# Fitting a minibinder to an Aphanomyces methyltransferase

How does a small protein cover a surface where aromatic rings lie among charged side chains and exposed backbone? Burying the rings releases water, but any polar group covered along the way needs a new partner. That is the problem posed by our target, a methyltransferase small domain-containing protein from Aphanomyces.

Here is the target sequence: MAHNVVAEENAERKCEWRVTVDGVVLTQNFFGAAVNATGGALWDSSLVLWESLQCRRWHGQHVLELGSGVGFLAVKLAIQGAQVVATDGDADAMHLLRDNLKRNQVASQVRTAFLPWGDDAALQAAFPSTNGPPKFDHVVGADLIYNPDFHSPLVSTLRAVCSDTTVVHLSYRIRHEEKEADFLEGLQQHFDIVSLLEVNGTSIALVELKGKPRCS

We start from this 66-residue minibinder: MSMSERINKFLDFIEEELKFFEDEESVEKLKEVREEIKGKSDDEQIDLALEFIKKNAPPNPVGVPQ

Modelled complex:
């Protein structure tokens, strides 16, 4: 489906360009994120992931977003009635995320949490509970695997936040097939790949995962 | 991280897009921009990088003003 995209410069803050996609208004800061280098901009991988998700029933679902960046998916999911926790491991991206949630009037519906991957202390801080981390129905994330240094930490985080009923939905641009295949092989030690496909007319892959029961 | 490092990391993703769409002319212009920003103030580097992106970016990132 075609998107109605409008982008505008900001006379007061020249680094901050505003993009409106189908009524969702996002401020971008292209050079603002240090750790999550793509997190200050809206990329087509987020749009493609949302297109694949939009027909599901989200009302009342508990959803964790990893690498939220500008927050496009978090806004869309919140509008659909999901209970969203939106996270990023980049402190500057977190500020941008919070501002964008306010801009779209979903800040009271979306909890934000700083979550660098593979960081047990950050995980405990984000989900403080004597009963372990909260159960999520879904985990979503767009363009999370461009830096191979974060592949193992990402798998560790996914293992910590997913139960055997959680469904994980990822999108990523195909850049380096061997590195991406290695990432998927590492995932398969702990998750079943339920679906993997390349979206027609793009270089974007969609992957859906479910956790394997842990052996004890 | 310096502003130059932040800009060049972002431009690396722009370059990947330009190469994917086989826009050789824009890839060459990008090389010139990377050289031009050396030794400039942060504000000047930002202006040069944003001007390049505005004039030459592929359909990513999605939110580039026309």
């Amino acid at each position: 489906m075609a998107h109605n995209v409008v982008a505008e410069e900001n006379a007061e803050r020249k680094c901050e360009w505003r993009v409106t996609v189908d009524g969702v208004v996002l401020t971008q800061n292209f050079f603002g994120a240090a750790v999550n280098a793509t997190g200050g901009a809206l990329w087509d991988s987020s749009l493609v992931l949302w297109e694949s998700l939009q027909c599901r029933r989200w009302h009342g679902q508990h959803v964790l977003e990893l690498g939220s960046g500008v927050g496009f998916l978090a806004v869309k999911l919140a509008i659909q009635g999901a209970q969203v926790v939106a996270t990023d491991g980049d402190a500057d991206a977190m500020h941008l995320l919070r501002d964008n949630l306010k801009r779209n009037q979903v800040a009271s519906q979306v909890r934000t949490a700083f979550l660098p991957w593979g960081d047990d202390a950050a995980l405990q801080a984000a989900f403080p509970s004597t009963n372990g981390p909260p159960k999520f129905d879904h985990v979503v994330g767009a363009d999370l695997i461009y830096n191979p240094d974060f592949h193992s930490p990402l798998v560790s985080t996914l293992r910590a936040v997913c139960s055997d009923t959680t469904v994980v939905h990822l999108s990523y641009r195909i850049r380096h097939e061997e590195k991406e295949a290695d990432f998927l092989e590492g995932l398969q030690q702990h998750f079943d790949i339920v679906s993997l496909l390349e979206v027609n007319g793009t270089s974007i892959a969609l992957v859906e995962l479910k956790g394997k029961p842990r052996c004890s | 991280m310096s502003m130059s490092e932040r800009i060049n990391k972002f431009l690396d993703f722009i370059e990947e897009e330009l190469k994917f769409f086989e826009d050789e002319e824009s890839v060459e212009k990008l090389k010139e921009v990377r050289e031009e920003i050396k030794g400039k103030s942060d504000d000047e580097q930002i202006d040069l990088a944003l001007e390049f992106i505005k004039k030459n970016a592929p359909p990513n990132p999605v939110g580039v003003p026309q």

Nothing here is measured; all structures and binding effects are computational predictions. The binder meets the target through helix 1, helix 3 and a C-terminal loop. Each step mutates the running best binder and is judged against it.

## 1. R6K and V62A

In helix 1, R6 rests on target F31, hydrogen-bonds to the backbone of F31 and G32, and pairs with D92. In the loop, V62 touches target V5, L42, W43, D44 and L47. With lysine and alanine in their places, predicted binding is stronger, and we carry both forward.

K6 keeps only the packing on F31, while A62 keeps its contact and backbone hydrogen bond with L42. Binder K9 gains a hydrogen bond to the backbone of target V35. The contacts do not clearly explain the gain, and neither mutation can be credited alone.

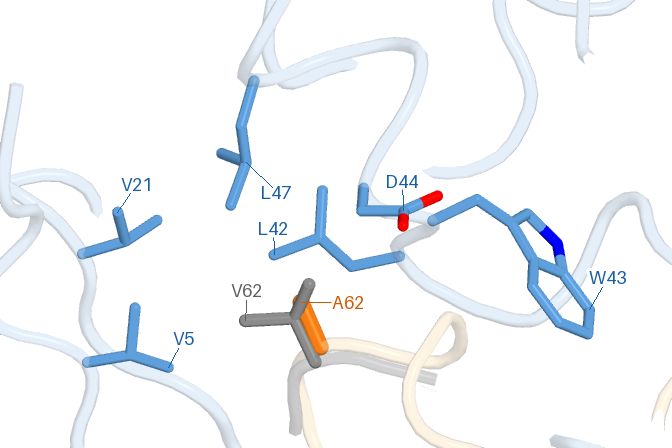
V62A, with the old side chain in gray, the new in orange, and target residues including V5, L42 and W43 in blue. Throughout, dashed lines are the polar contacts of just the one model drawn; a bond that most other predictions lack is treated as absent in the text.

## 2. F21Y and D47H

F21 in helix 1 leans on target R173, and D47 in helix 3 forms a salt bridge with target K14. Mutating both is predicted to destabilize the complex greatly.

Y21 hydrogen-bonds to R173, but H47 finds no steady partner. The lost charge pair is a plausible cause, though the tyrosine may contribute.

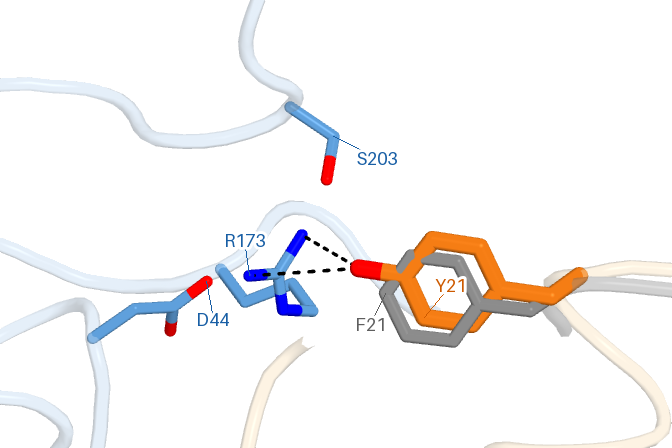
F21Y beside target D44, R173 and S203.

## 3. L50N

Further along helix 3, L50 lies against target W17 and F31. Give it an amide side chain, and predicted binding is much weaker.

N50 hydrogen-bonds to W17 and the backbone of target K14, but leaves F31. Those bonds probably cannot repay the cost of taking an amide out of water and giving up hydrophobic packing.

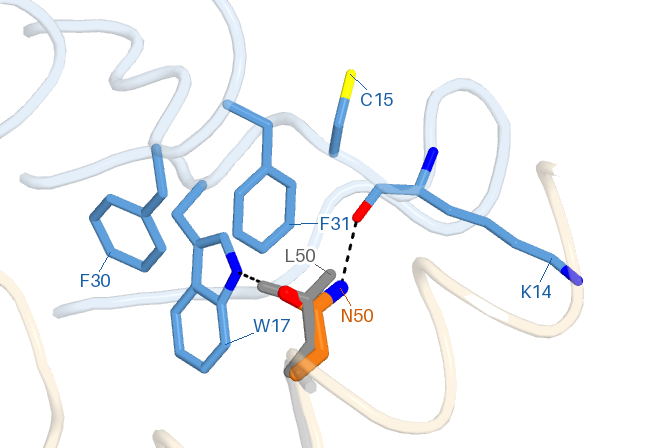
L50N with target K14, W17 and F31.

## 4. G63I

In the loop, G63 uses its backbone to hydrogen-bond with target Q28. Isoleucine here is predicted to destabilize the complex severely.

It reaches target F30 and W43, but the Q28 bond disappears, and binder I53 loses target W17 and F30. The loop may need glycine's small size or flexibility to sit properly.

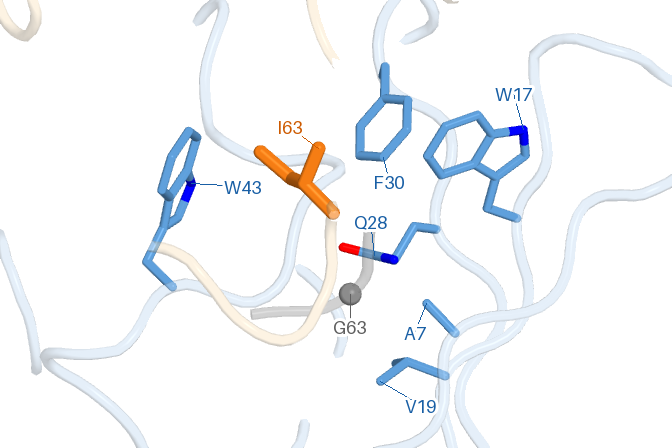
G63I near target Q28, F30 and W43.

## 5. K9M

Back in helix 1, K9 touches target A37 and hydrogen-bonds to the backbone of A34 and V35. Methionine makes predicted binding far weaker.

M9 still touches A37, but cannot donate those bonds. This suggests that lysine's amino group helps fasten the helix to the target loop.

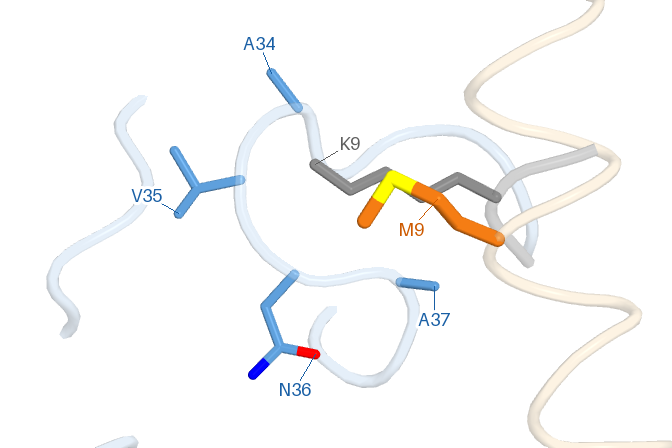
K9M alongside target A34, V35 and A37.

## 6. F10I

Next door, F10 sits among the rings of target F30, F31 and W43. When it becomes isoleucine, predicted binding weakens sharply.

The binder can no longer be placed reliably, so we have no new contacts to read. A shorter, branched side chain presumably cannot fill the space of a flat ring.

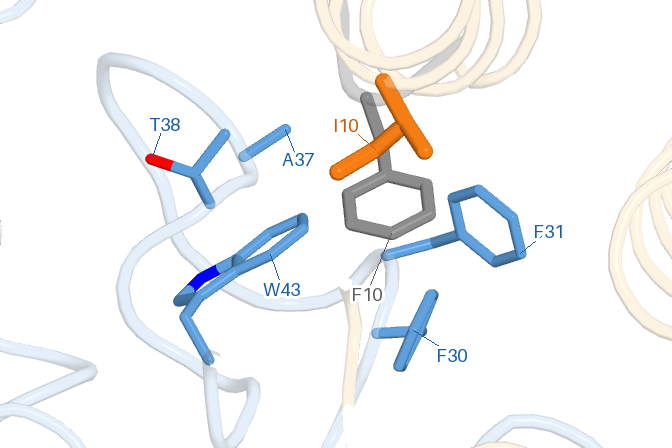
F10I amid target F30, F31 and W43.

## 7. I46E

I46 in helix 3 contacts target K14, C15 and F31. Glutamate is predicted to destabilize the complex substantially.

E46 retains only F31 and makes no salt bridge with K14, while binder K9 loses its bonds to the target backbone. A carboxylate seems poorly suited to this packing role, even with a lysine nearby.

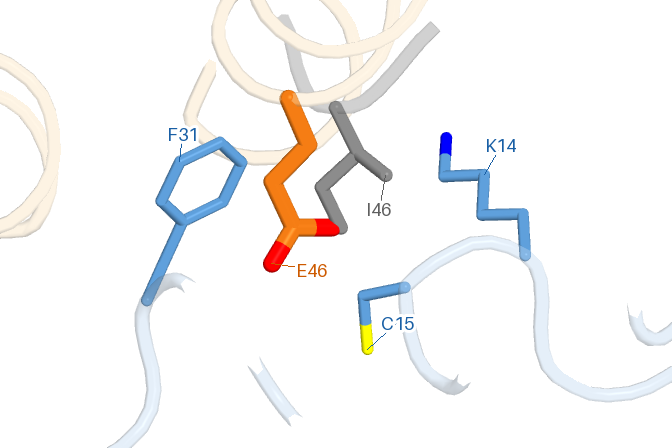
I46E with target K14, C15 and F31.

## 8. F10Y

We return to F10, among target F30, F31 and W43, and add a hydroxyl. Predicted binding comes out much weaker.

No trustworthy arrangement of the complex emerges. The pocket may lack room or a partner for the hydroxyl; together with isoleucine, this points to a need for both shape and nonpolar character.

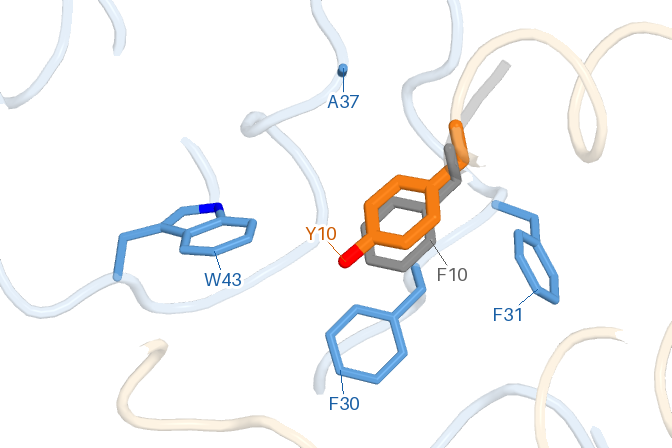
F10Y among target F30, F31, A37 and W43.

## 9. F10K and N60K

Now lysine replaces both F10, in its aromatic pocket, and loop residue N60, which touches target W43 and bonds backbone to backbone with D44. The pair is predicted to destabilize the complex heavily.

The binder's position becomes uncertain. Burying a charge at position 10 could be enough, but we cannot separate the two effects.

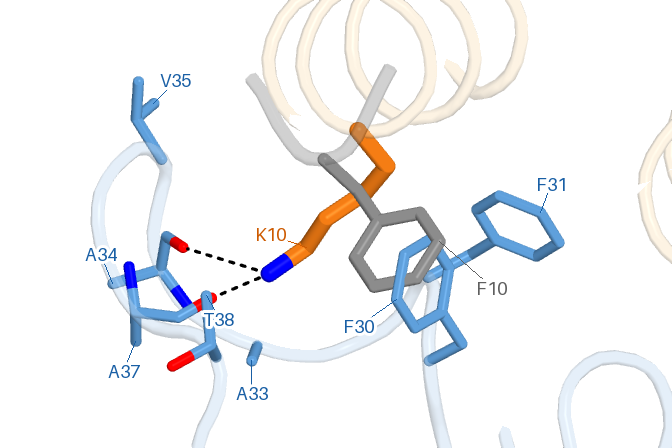
F10K near target F30, F31 and T38.

## 10. K6M and N60E

K6 rests on target F31, while N60 meets target W43 and D44. With methionine and glutamate, predicted binding is far weaker.

Again there is no dependable placement to inspect. E60 might repel D44, although removing the charge at position 6 could also matter.

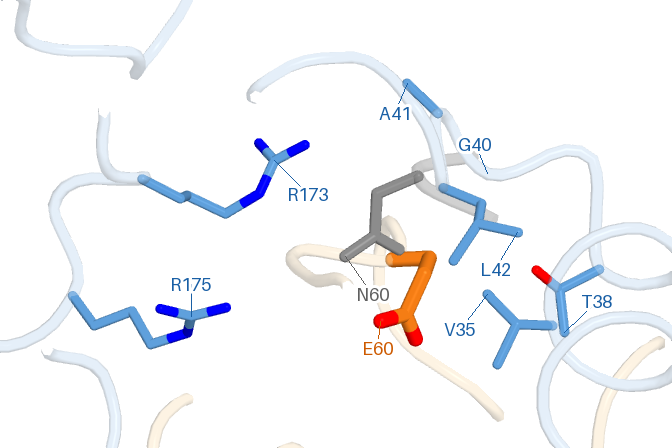
N60E with target L42, R173 and R175.

## 11. K54R

K54 in helix 3 lies against target E9 and forms a salt bridge with it. The change to arginine is predicted to destabilize the complex markedly.

The salt bridge survives, but the packing on E9 goes. Binder I53 also loses target W17, and binder F20 and F21 lose target R173. Perhaps the broader charged group shifts how the binder sits.

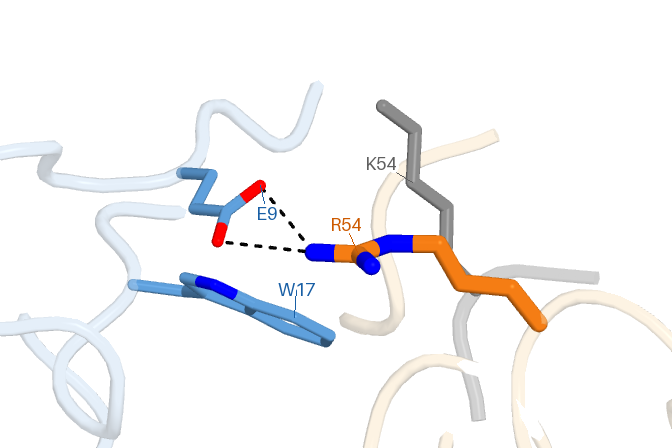
K54R beside target E9 and W17.

## 12. L50I

L50, against target W17 and F31, now becomes its isomer. Much weaker predicted binding follows.

I50 touches the same rings, so its own contacts do not explain the drop. As with asparagine, binder I53 loses W17, hinting that leucine's shape matters as well as its hydrophobicity.

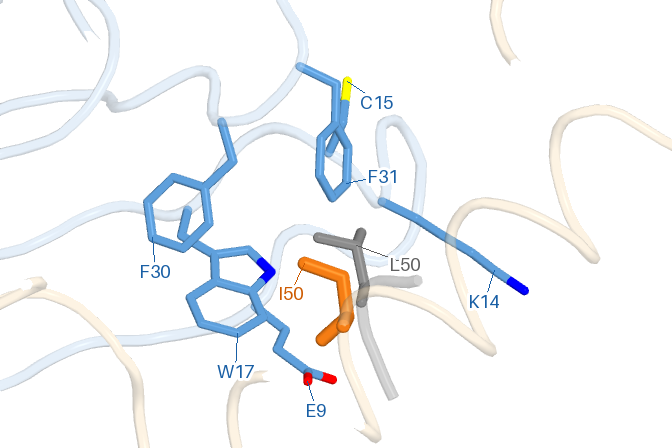
L50I against target W17, F30 and F31.

## 13. P61L

In the loop, P61 touches target W43. Leucine is predicted to stabilize the complex, and it joins K6 and A62 in the running best.

L61 spans both F30 and W43 of the target, and binder D43 gains a salt bridge and a backbone hydrogen bond with target K14. The likely benefit is fuller cover of the aromatic patch, perhaps helped by a freer backbone.

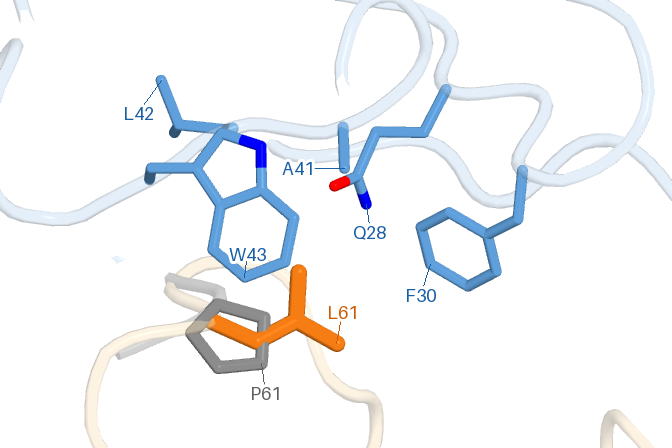
P61L near target F30, L42 and W43.

## 14. F13V and A62V

F13 in helix 1 contacts target T38, W43 and Y146, while A62 holds target L42. With valine at both, predicted binding is essentially unchanged, and the running best stands.

V13 gives up Y146, whereas V62 adds target V5, W43, D44 and L47, plus a backbone bond to Q28. A loss and a gain may cancel, or both may be small.

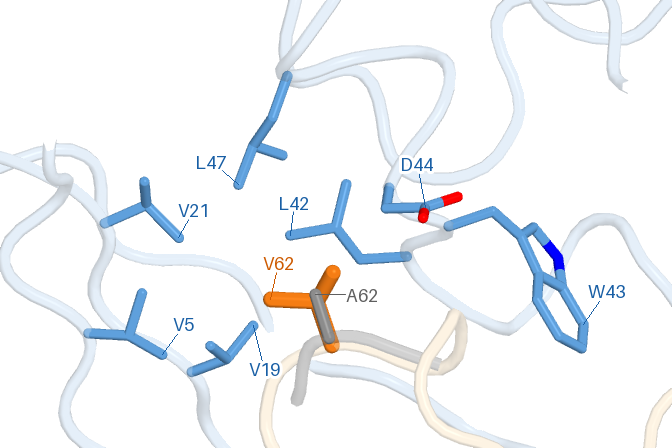
A62V among target V5, L42, W43, D44 and L47.

## 15. N60R

N60 now lies against target W43 and D44, keeping its backbone bond to D44. Arginine leaves predicted binding far weaker.

R60 forms a salt bridge with D44 and a hydrogen bond with target S45, but leaves W43 and comes close to target R173. Bulk and repulsion between the arginines probably outweigh the new bonds.

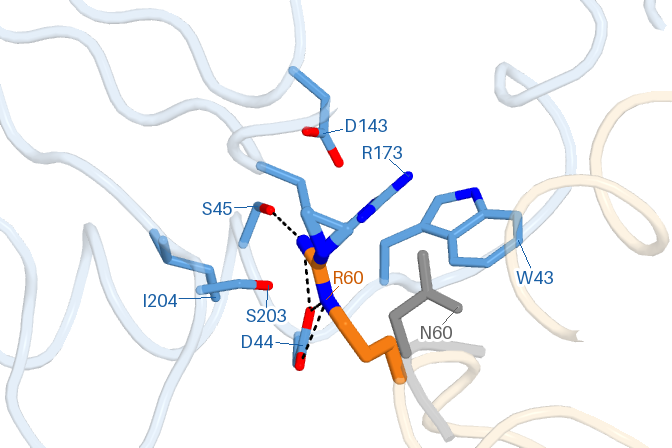
N60R with target W43, D44, S45 and R173.

## 16. K6R

K6, touching only target F31, goes back to arginine. Predicted binding stays about level, so we keep lysine.

R6 recovers its bonds to the backbone of target F31 and G32 and its salt bridge with D92. These apparently bring little net benefit, possibly because water serves those groups just as well.

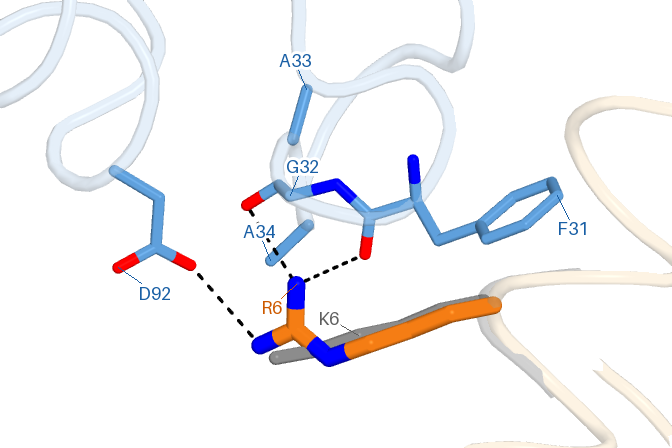
K6R alongside target F31, G32 and D92.

## 17. I46V and N60V

I46 touches target K14, C15 and F31, and N60 touches target W43 and D44. Valine at both is predicted to destabilize the complex.

V46 no longer reaches K14, and binder D43 loses its backbone bond to that lysine. V60 keeps its partners and adds target R173, which binder F20 and F21 both lose. Either change could be responsible.

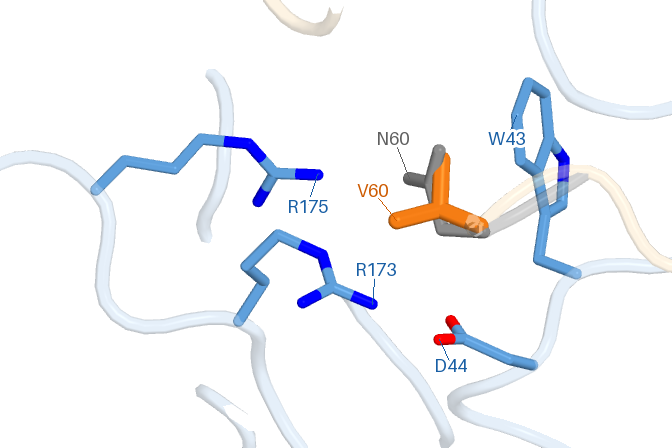
N60V beside target W43, D44 and R173.

## What this target wants

The best design overall carries R6K, P61L and V62A, and its predicted binding is far stronger than at the start, with a confidently modelled interface.

Here is its sequence: MSMSEKINKFLDFIEEELKFFEDEESVEKLKEVREEIKGKSDDEQIDLALEFIKKNAPPNLAGVPQ

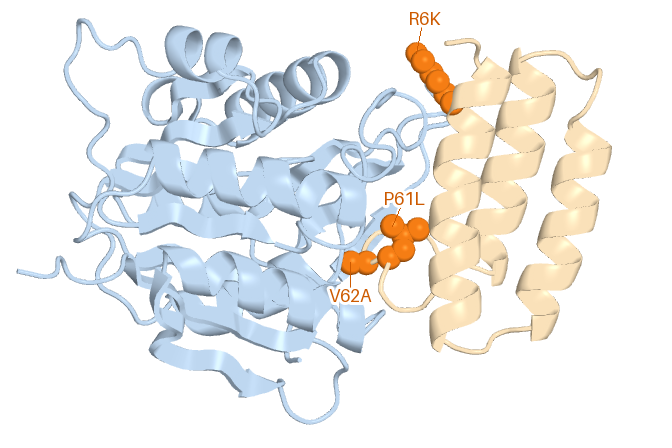
The whole complex, with the target pale blue, the binder pale orange and the side chains changed by R6K, P61L and V62A as orange spheres.

The predictions favor closely fitted nonpolar side chains over target W17, F30, F31 and W43. On the binder, that means phenylalanine at 10, leucine at 50 and 61, and isoleucine at 46. Around this core they favor K9 for the target backbone, K54 for target E9, and probably D47 for target K14.

In the binder's loop, they favor glycine at 63 and asparagine at 60, although only arginine is tried alone at 60. Position 6 accepts lysine or arginine, and valines at 13 and 62 are tolerated together.

They disfavor polar groups in the aromatic core, a long positive side chain beside target R173, and even conservative swaps at binder positions 10, 50 and 54. On this surface, an added hydrogen bond or salt bridge is no guarantee of stronger predicted binding, especially when existing packing is lost to make it.